Interviewer: The target is the flagellar transcriptional regulator FlhD from Methylococcales.

Target sequence: MNIDLDLYELNLFYLLKAREMALKGQSQTASLVMGISQDNVKRLPGLSFEKIRALARSGALCYTSRLPDKLWKEFENTEMDEELVRARVLLMIAAEGQGHDDDHGAA

Starting minibinder: MSDKEFKDEILLLQAIAVVYPKISKKVLKKFGVEKAKTINDQLKYFLELKKNPTEEKKEKAAKLLKEVMKELSKKQKKKVKKAYKNAKKIEQ

Modelled complex:
Amino acid sequence: MNIDLDLYELNLFYLLKAREMALKGQSQTASLVMGISQDNVKRLPGLSFEKIRALARSGALCYTSRLPDKLWKEFENTEMDEELVRARVLLMIAAEGQGHDDDHGAA
Amino acid sequence: MSDKEFKDEILLLQAIAVVYPKISKKVLKKFGVEKAKTINDQLKYFLELKKNPTEEKKEKAAKLLKEVMKELSKKQKKKVKKAYKNAKKIEQ
Repeated sequence: MNIDLDLYELNLFYLLKAREMALKGQSQTASLVMGISQDNVKRLPGLSFEKIRALARSGALCYTSRLPDKLWKEFENTEMDEELVRARVLLMIAAEGQGHDDDHGAA
Repeated sequence: MSDKEFKDEILLLQAIAVVYPKISKKVLKKFGVEKAKTINDQLKYFLELKKNPTEEKKEKAAKLLKEVMKELSKKQKKKVKKAYKNAKKIEQ
């Protein structure tokens, strides 16, 4: 099987990091920062390492960039220090997080 | 107010700036903030406000928050509060 070793390692680090956070009771935070549903994050500790490696060897990344095209263009055209970049990305992720507006809250 | 409460209010203001930048821009300009055109301008302003907290900065943040919240509908407030809660979770 022809596996791109870099893609395999990227997937493996991604899956193992999410698994580590689940084991530490941080499944919601992992879901927010890594873009995996909270339910799937919670499943990772129950998978054998062989299964995690099988996912990592899929031949394509198991994750995608969460930065929309508009934000990429802004980064290209604007000087942003590290603190501003962190704030911008954190708040974008928080605004688009797993919390859905599929019902209304009480007043 | 405590420094923690001030930082929380700044985070909420930053969340509003990202989710509803036009509303946040309008209020910032009413308060005399000249560089508020883009989301980046607005976030820079709030990051500077958070540095070296003073009672003057804390009072300004509280007034800004009151005014911005008045401009938000009930639905918009819910969305902003959800973004704020997520942001606090990430920072922990």

Designer: Every structure and outcome here is computed, with binding judged from predicted interfaces rather than measured.

Interviewer: The first round changes binder leucine 11 to alanine and lysine 79 to arginine. Leu11 grazes target Leu91, while Lys79 has no stable contact. What happens?

Designer: It ranks lower, so the start remains the working design. Neither new residue holds onto the target, and binder Gln14 loses target Leu91. Leu11 may support that patch.

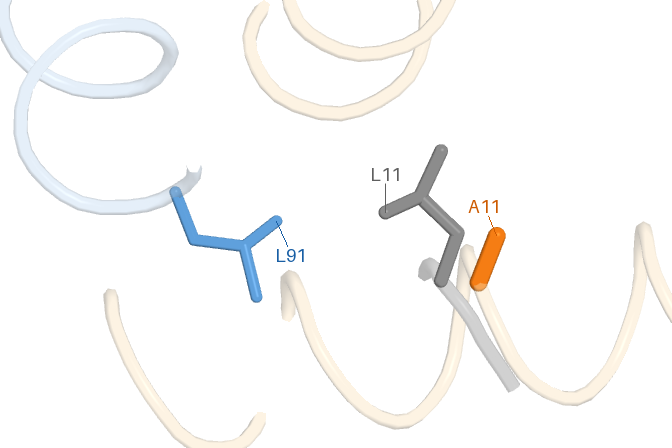
Leucine 11 to alanine beside target Leu91, with old side chains gray, new ones orange and target residues blue. In every panel, a dashed line is a polar contact in that particular model; only those that persist from model to model count as bonds in the text.

Interviewer: What about alanine 83 to arginine and glutamate 91 to arginine? The alanine rests against target Ala95; the glutamate brushes target Leu90.

Designer: The predicted effect is negative. Arg83 adds hydrogen bonds to target Gln98 and the Leu91 backbone, while Arg91 still only brushes Leu90. Binder Gln14 again loses target Leu91, perhaps displaced by the bulky Arg83.

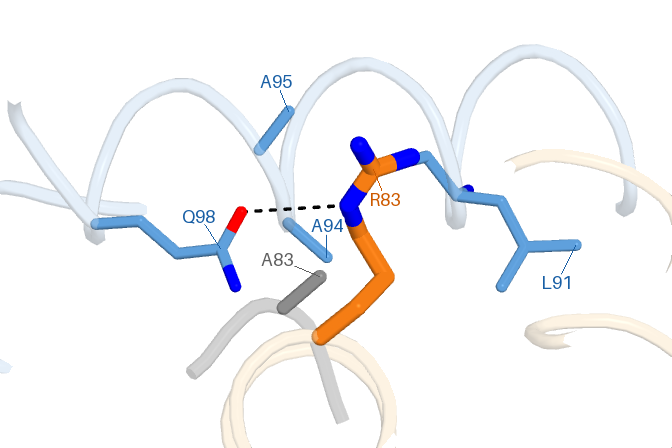
Alanine 83 to arginine with target Leu91, Ala94, Ala95 and Gln98.

Interviewer: And leucine 12 to glutamate with glutamine 14 to glutamate? Only Gln14 touches the target, at Leu91.

Designer: Predicted binding is essentially unchanged, and neither mutation is kept. Glu14, similar in shape to glutamine, preserves the contact, and Glu12 stays clear.

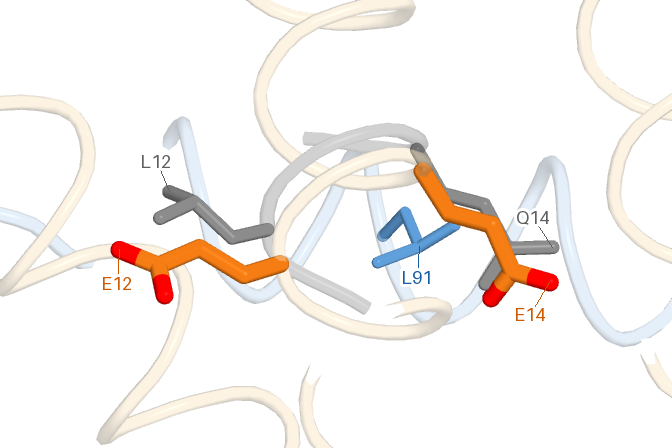
Glutamine 14 to glutamate and leucine 12 to glutamate, with target Leu91.

Interviewer: Next is leucine 43 to aspartate and isoleucine 90 to tyrosine. Leu43 meets target Leu84, Arg88 and Leu91; Ile90 meets target Leu32, Val33, Leu90 and Ala94.

Designer: It ranks far lower, with no reliable placement of the binder. Burying a charge or crowding a hydrophobic pocket could each be responsible.

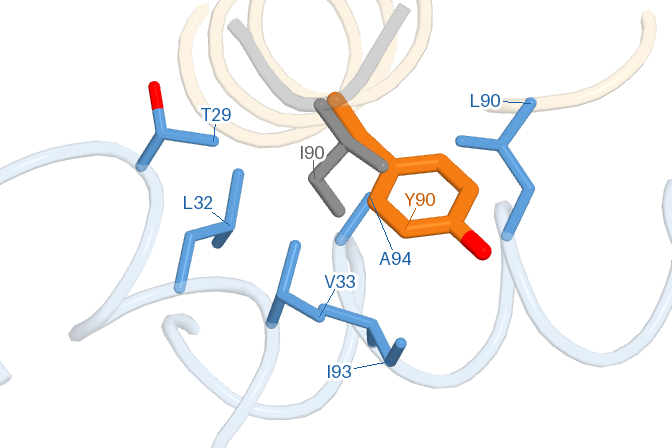
Isoleucine 90 to tyrosine among target Leu32, Val33, Leu90 and Ala94.

Interviewer: How about glutamine 14 to tyrosine, against target Leu91, and alanine 87 to leucine, where the alanine skims target Leu90, Leu91 and Ala94?

Designer: Predicted binding is greatly reduced, and the complex becomes uncertain. Both side chains grow, possibly beyond the available room.

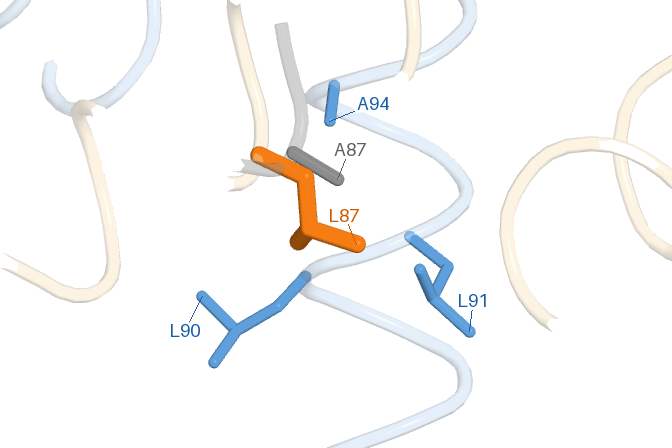
Alanine 87 to leucine near target Leu90, Leu91 and Ala94.

Interviewer: Then isoleucine 39 to valine and leucine 47 to aspartate? Ile39 lies against target Arg88, and Leu47 against target Glu83 and Leu84.

Designer: That is far inferior by the score, with no dependable binding arrangement. Aspartate may be too short to cover Leu84, though the valine could contribute.

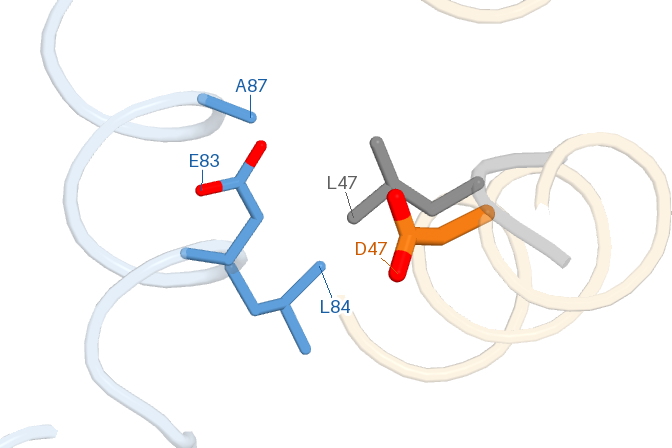
Leucine 47 to aspartate near target Glu83, Leu84 and Ala87.

Interviewer: Now take alanine 87 to valine and lysine 89 to histidine. Ala87 makes only light contacts; Lys89 hydrogen-bonds to target Gln28 and touches Leu32.

Designer: The pair ranks lower. Val87 presses on target Leu90 and Leu91, but His89 keeps only a Gln28 contact, without the hydrogen bond. Binder Ile90 loses target Ala94 and binder Asn40 loses target Leu84, suggesting a shifted fit.

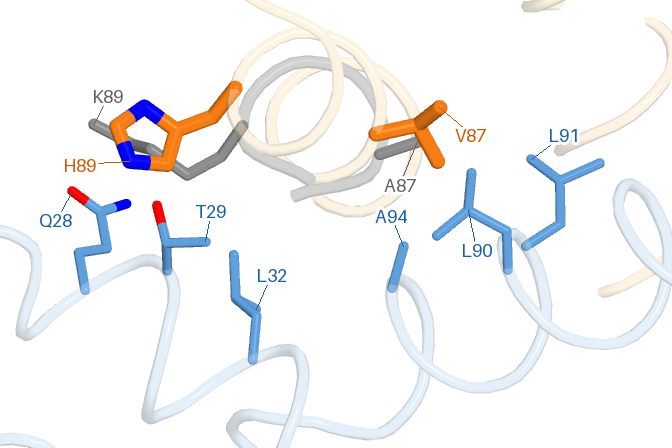
Lysine 89 to histidine and alanine 87 to valine, with target Gln28, Leu32, Leu90 and Leu91.

Interviewer: What of asparagine 40 to leucine and lysine 89 to leucine? Asn40 touches target Met80 and Leu84 and, like Lys89, makes a hydrogen bond, in its case to target Arg88.

Designer: Predicted binding is improved, and this becomes the working design. Leu40 spreads across target Glu74, Thr78, Met80, Leu84 and Arg88, while Leu89 retains Gln28 and Leu32. Broader nonpolar packing probably outweighs both lost hydrogen bonds, though the credit cannot be divided.

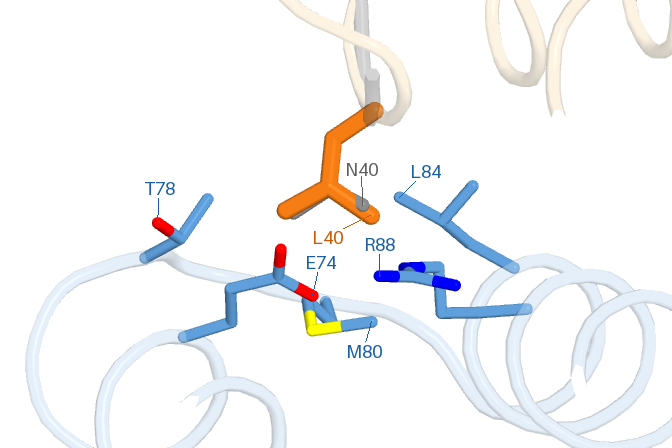
Asparagine 40 to leucine with target Glu74, Thr78, Met80, Leu84 and Arg88.

Interviewer: Suppose we change that leucine 40 to glutamate, plus lysine 74 to valine, at a position with no stable contact?

Designer: The predicted effect is negative. Glu40 forms a salt bridge with target Arg88, but approaches the like-charged Glu74 and gives up Thr78, Met80 and Leu84. Val74 stays off the interface, so position 40 is the likelier cause.

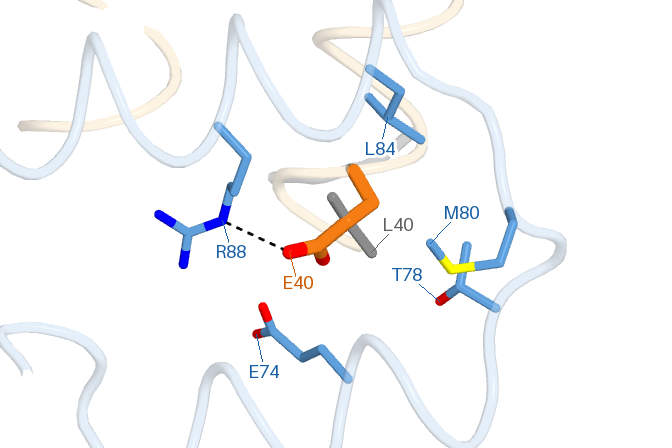
Leucine 40 to glutamate with target Glu74, Met80, Leu84 and Arg88.

Interviewer: And alanine 15 to arginine with lysine 50 to tryptophan? They lightly touch target Leu91 and Glu83, respectively.

Designer: It ranks far lower, and the binder's position becomes unreliable. Either bulky replacement might obstruct docking.

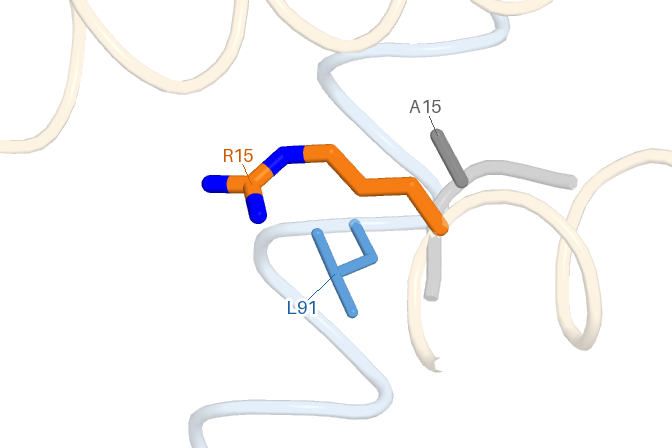
Alanine 15 to arginine beside target Leu91.

Interviewer: Next come valine 18 to methionine and glutamate 91 to methionine. Val18 sits against target Leu91, and Glu91 grazes target Leu90.

Designer: This is superior by the score, and both mutations join the working design. Met18 reaches target Leu91 and Met92, while Met91 covers target Ala87, Leu90 and Leu91. Flexible hydrophobic chains seem to suit this nonpolar helix face, despite small contact losses elsewhere.

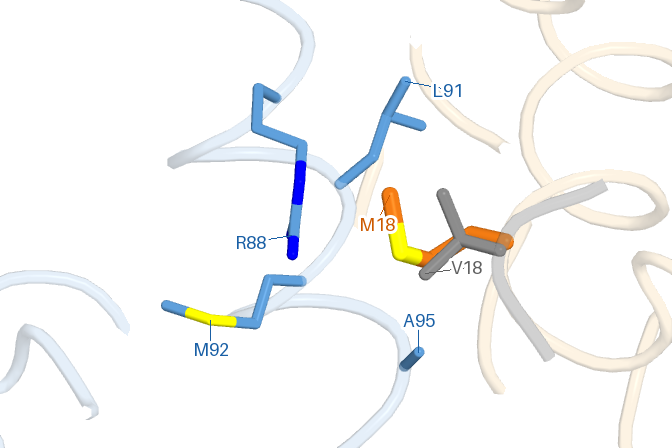
Valine 18 to methionine near target Leu91 and Met92.

Interviewer: What about valine 19 to alanine and asparagine 86 to leucine? Val19 brushes target Ala95; Asn86 touches target Leu32 and hydrogen-bonds to the Ala94 backbone.

Designer: Predicted binding is sharply reduced. Ala19 loses contact, and Leu86 reaches target Gly97 and Gln98 but cannot make the hydrogen bond. Binder Ala83 and Met91 also lose contacts, so that bond may help seat their helix.

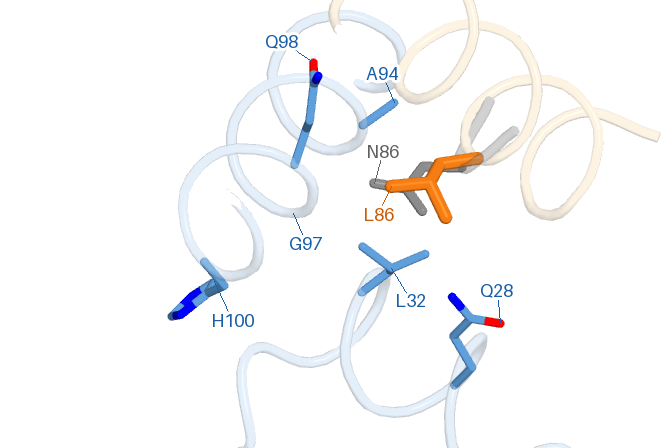
Asparagine 86 to leucine with target Leu32, Ala94, Gly97 and Gln98.

Interviewer: Then leucine 47 to glutamate, against target Glu83 and Leu84, with lysine 82 to isoleucine, where the lysine skims target His100 and Asp101?

Designer: It ranks about level and is not adopted. Glu47 touches target Ala87 despite the nearby like charge of Glu83, and Ile82 remains peripheral. Charge alone therefore seems unlikely to explain the earlier aspartate result.

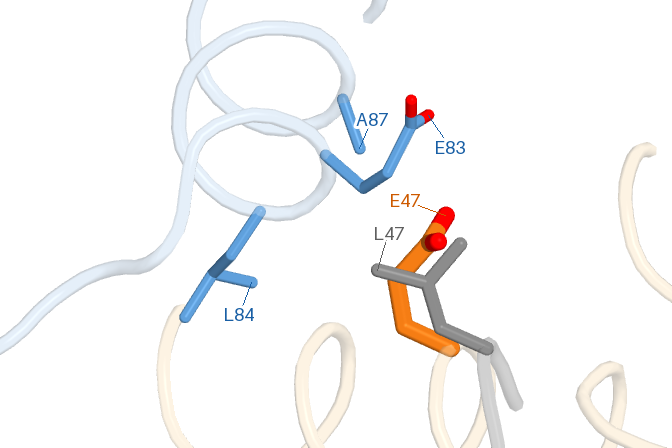
Leucine 47 to glutamate near target Glu83, Leu84 and Ala87.

Interviewer: How do lysine 82 to leucine and asparagine 86 to tryptophan fare, replacing that light contact and that backbone hydrogen bond?

Designer: They are inferior by the score. Leu82 has no lasting contact, and Trp86 lies against target Gln28, Leu32 and Ala94 without the bond. Again, packing apparently cannot replace it.

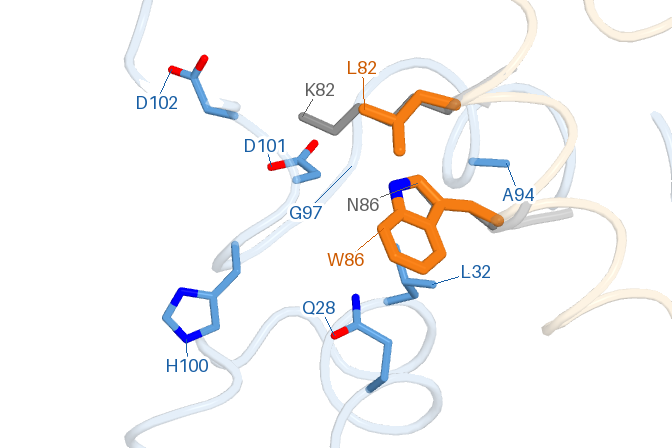
Asparagine 86 to tryptophan and lysine 82 to leucine, with target Gln28, Leu32, Ala94 and His100.

Interviewer: And alanine 87 to arginine with methionine 91 to phenylalanine? The alanine grazes target Leu91 and Ala94; the methionine covers target Ala87, Leu90 and Leu91.

Designer: The predicted effect is strongly negative, leaving no trustworthy complex. Every enlargement of binder Ala87 has accompanied a drop, suggesting tight space, although the rigid phenylalanine could also interfere.

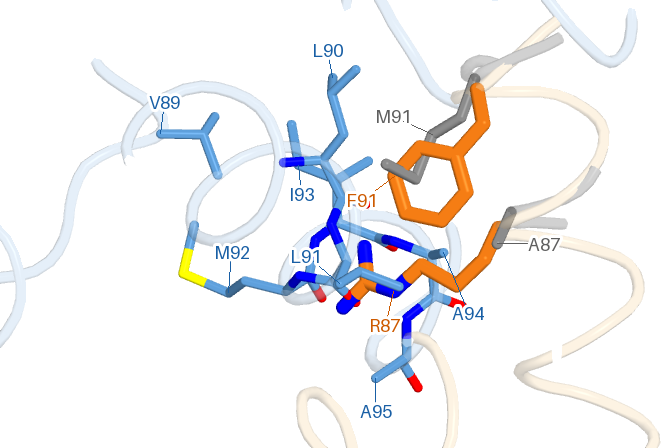
Methionine 91 to phenylalanine and alanine 87 to arginine, laid onto the earlier design's pose, with target Leu90, Leu91 and Ala94.

Interviewer: What about returning methionine 18 to valine, with leucine 47 to isoleucine? Met18 touches target Leu91 and Met92; Leu47 touches target Glu83 and Leu84.

Designer: Predicted binding is about unchanged, so the working design stands. Val18 loses Met92, while Ile47 keeps both contacts. This hints that binder Met91 matters more than Met18, without isolating it.

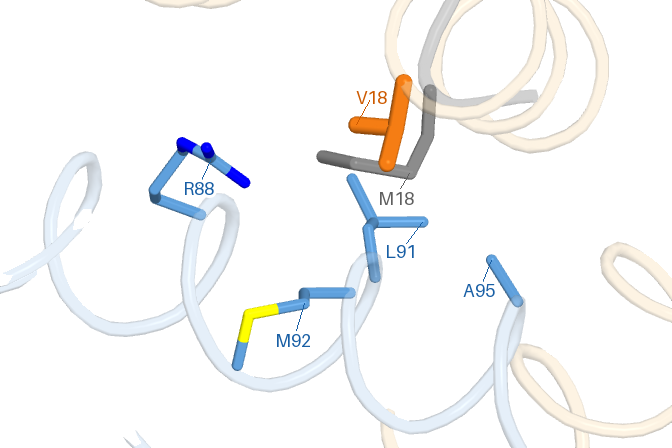
Methionine 18 to valine near target Leu91 and Met92.

Interviewer: Consider leucine 47 to alanine, at that same site, and leucine 89 to phenylalanine. Leu89 now rests on target Gln28 and Thr29.

Designer: It ranks much lower. Ala47 loses its contacts, and Phe89 keeps only Gln28. Position 47 may need reach, since the longer glutamate and isoleucine are tolerated.

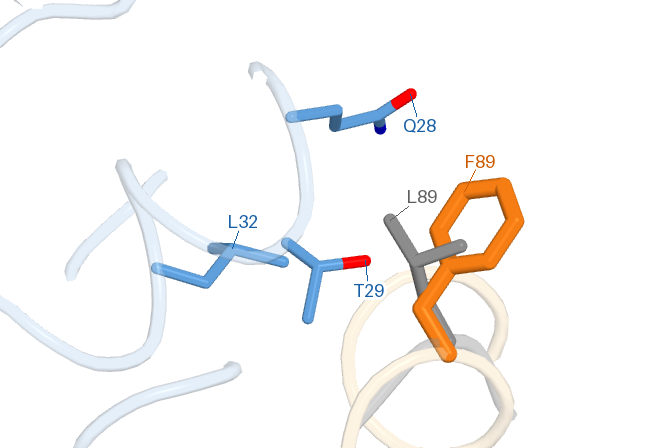
Leucine 89 to phenylalanine with target Gln28, Thr29 and Leu32.

Interviewer: And lysine 82 to serine with alanine 83 to tryptophan? Lys82 skims target His100 and Asp101; Ala83 sits against target Ala95.

Designer: Predicted binding is greatly reduced. Ser82 touches target Gln98, and Trp83 hydrogen-bonds to the Ala95 backbone. These contacts don't explain the drop, though crowding at 83 would fit the arginine result too.

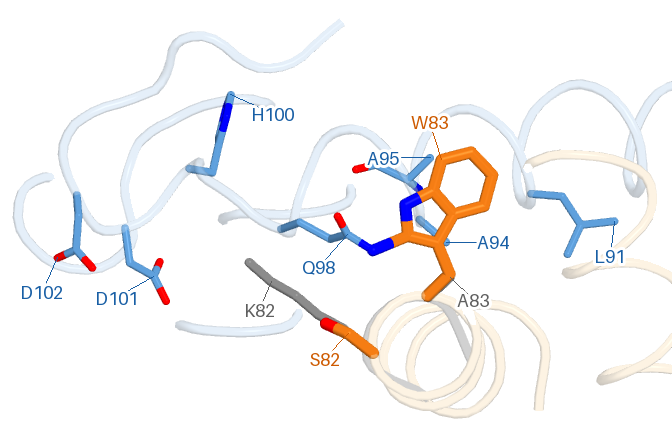
Alanine 83 to tryptophan and lysine 82 to serine, with target Ala95, Gln98 and Asp101.

Interviewer: Which design comes out best overall?

Designer: The one carrying Met18, Leu40, Leu89 and Met91. It ranks far higher than the start, with a confidently predicted interface.

Its sequence: MSDKEFKDEILLLQAIAMVYPKISKKVLKKFGVEKAKTILDQLKYFLELKKNPTEEKKEKAAKLLKEVMKELSKKQKKKVKKAYKNAKLIMQ

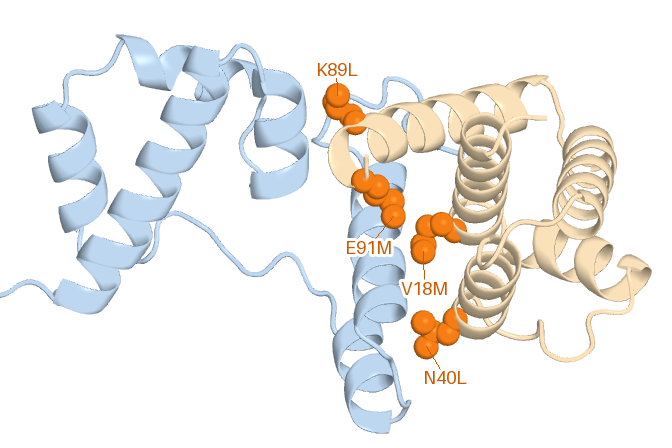
The whole final complex, with the target pale blue, the binder pale orange and side chains that differ from the start as orange spheres.

Interviewer: What does this target want from a binder?

Designer: The predictions favor nonpolar coverage of the target helix running from Glu83 to Ala95, and of the neighboring patch around Leu32. On the binder, that means leucine at 40, 43 and 89, isoleucine at 90, methionine at 91, and methionine or valine at 18. They also favor asparagine at 86 for its backbone hydrogen bond, alanine at 83 and 87, and enough length at 47. They disfavor bulky additions at close-fitting positions and acidic residues at 40 or 43. Since the mutations come in pairs, each single-position preference remains an inference.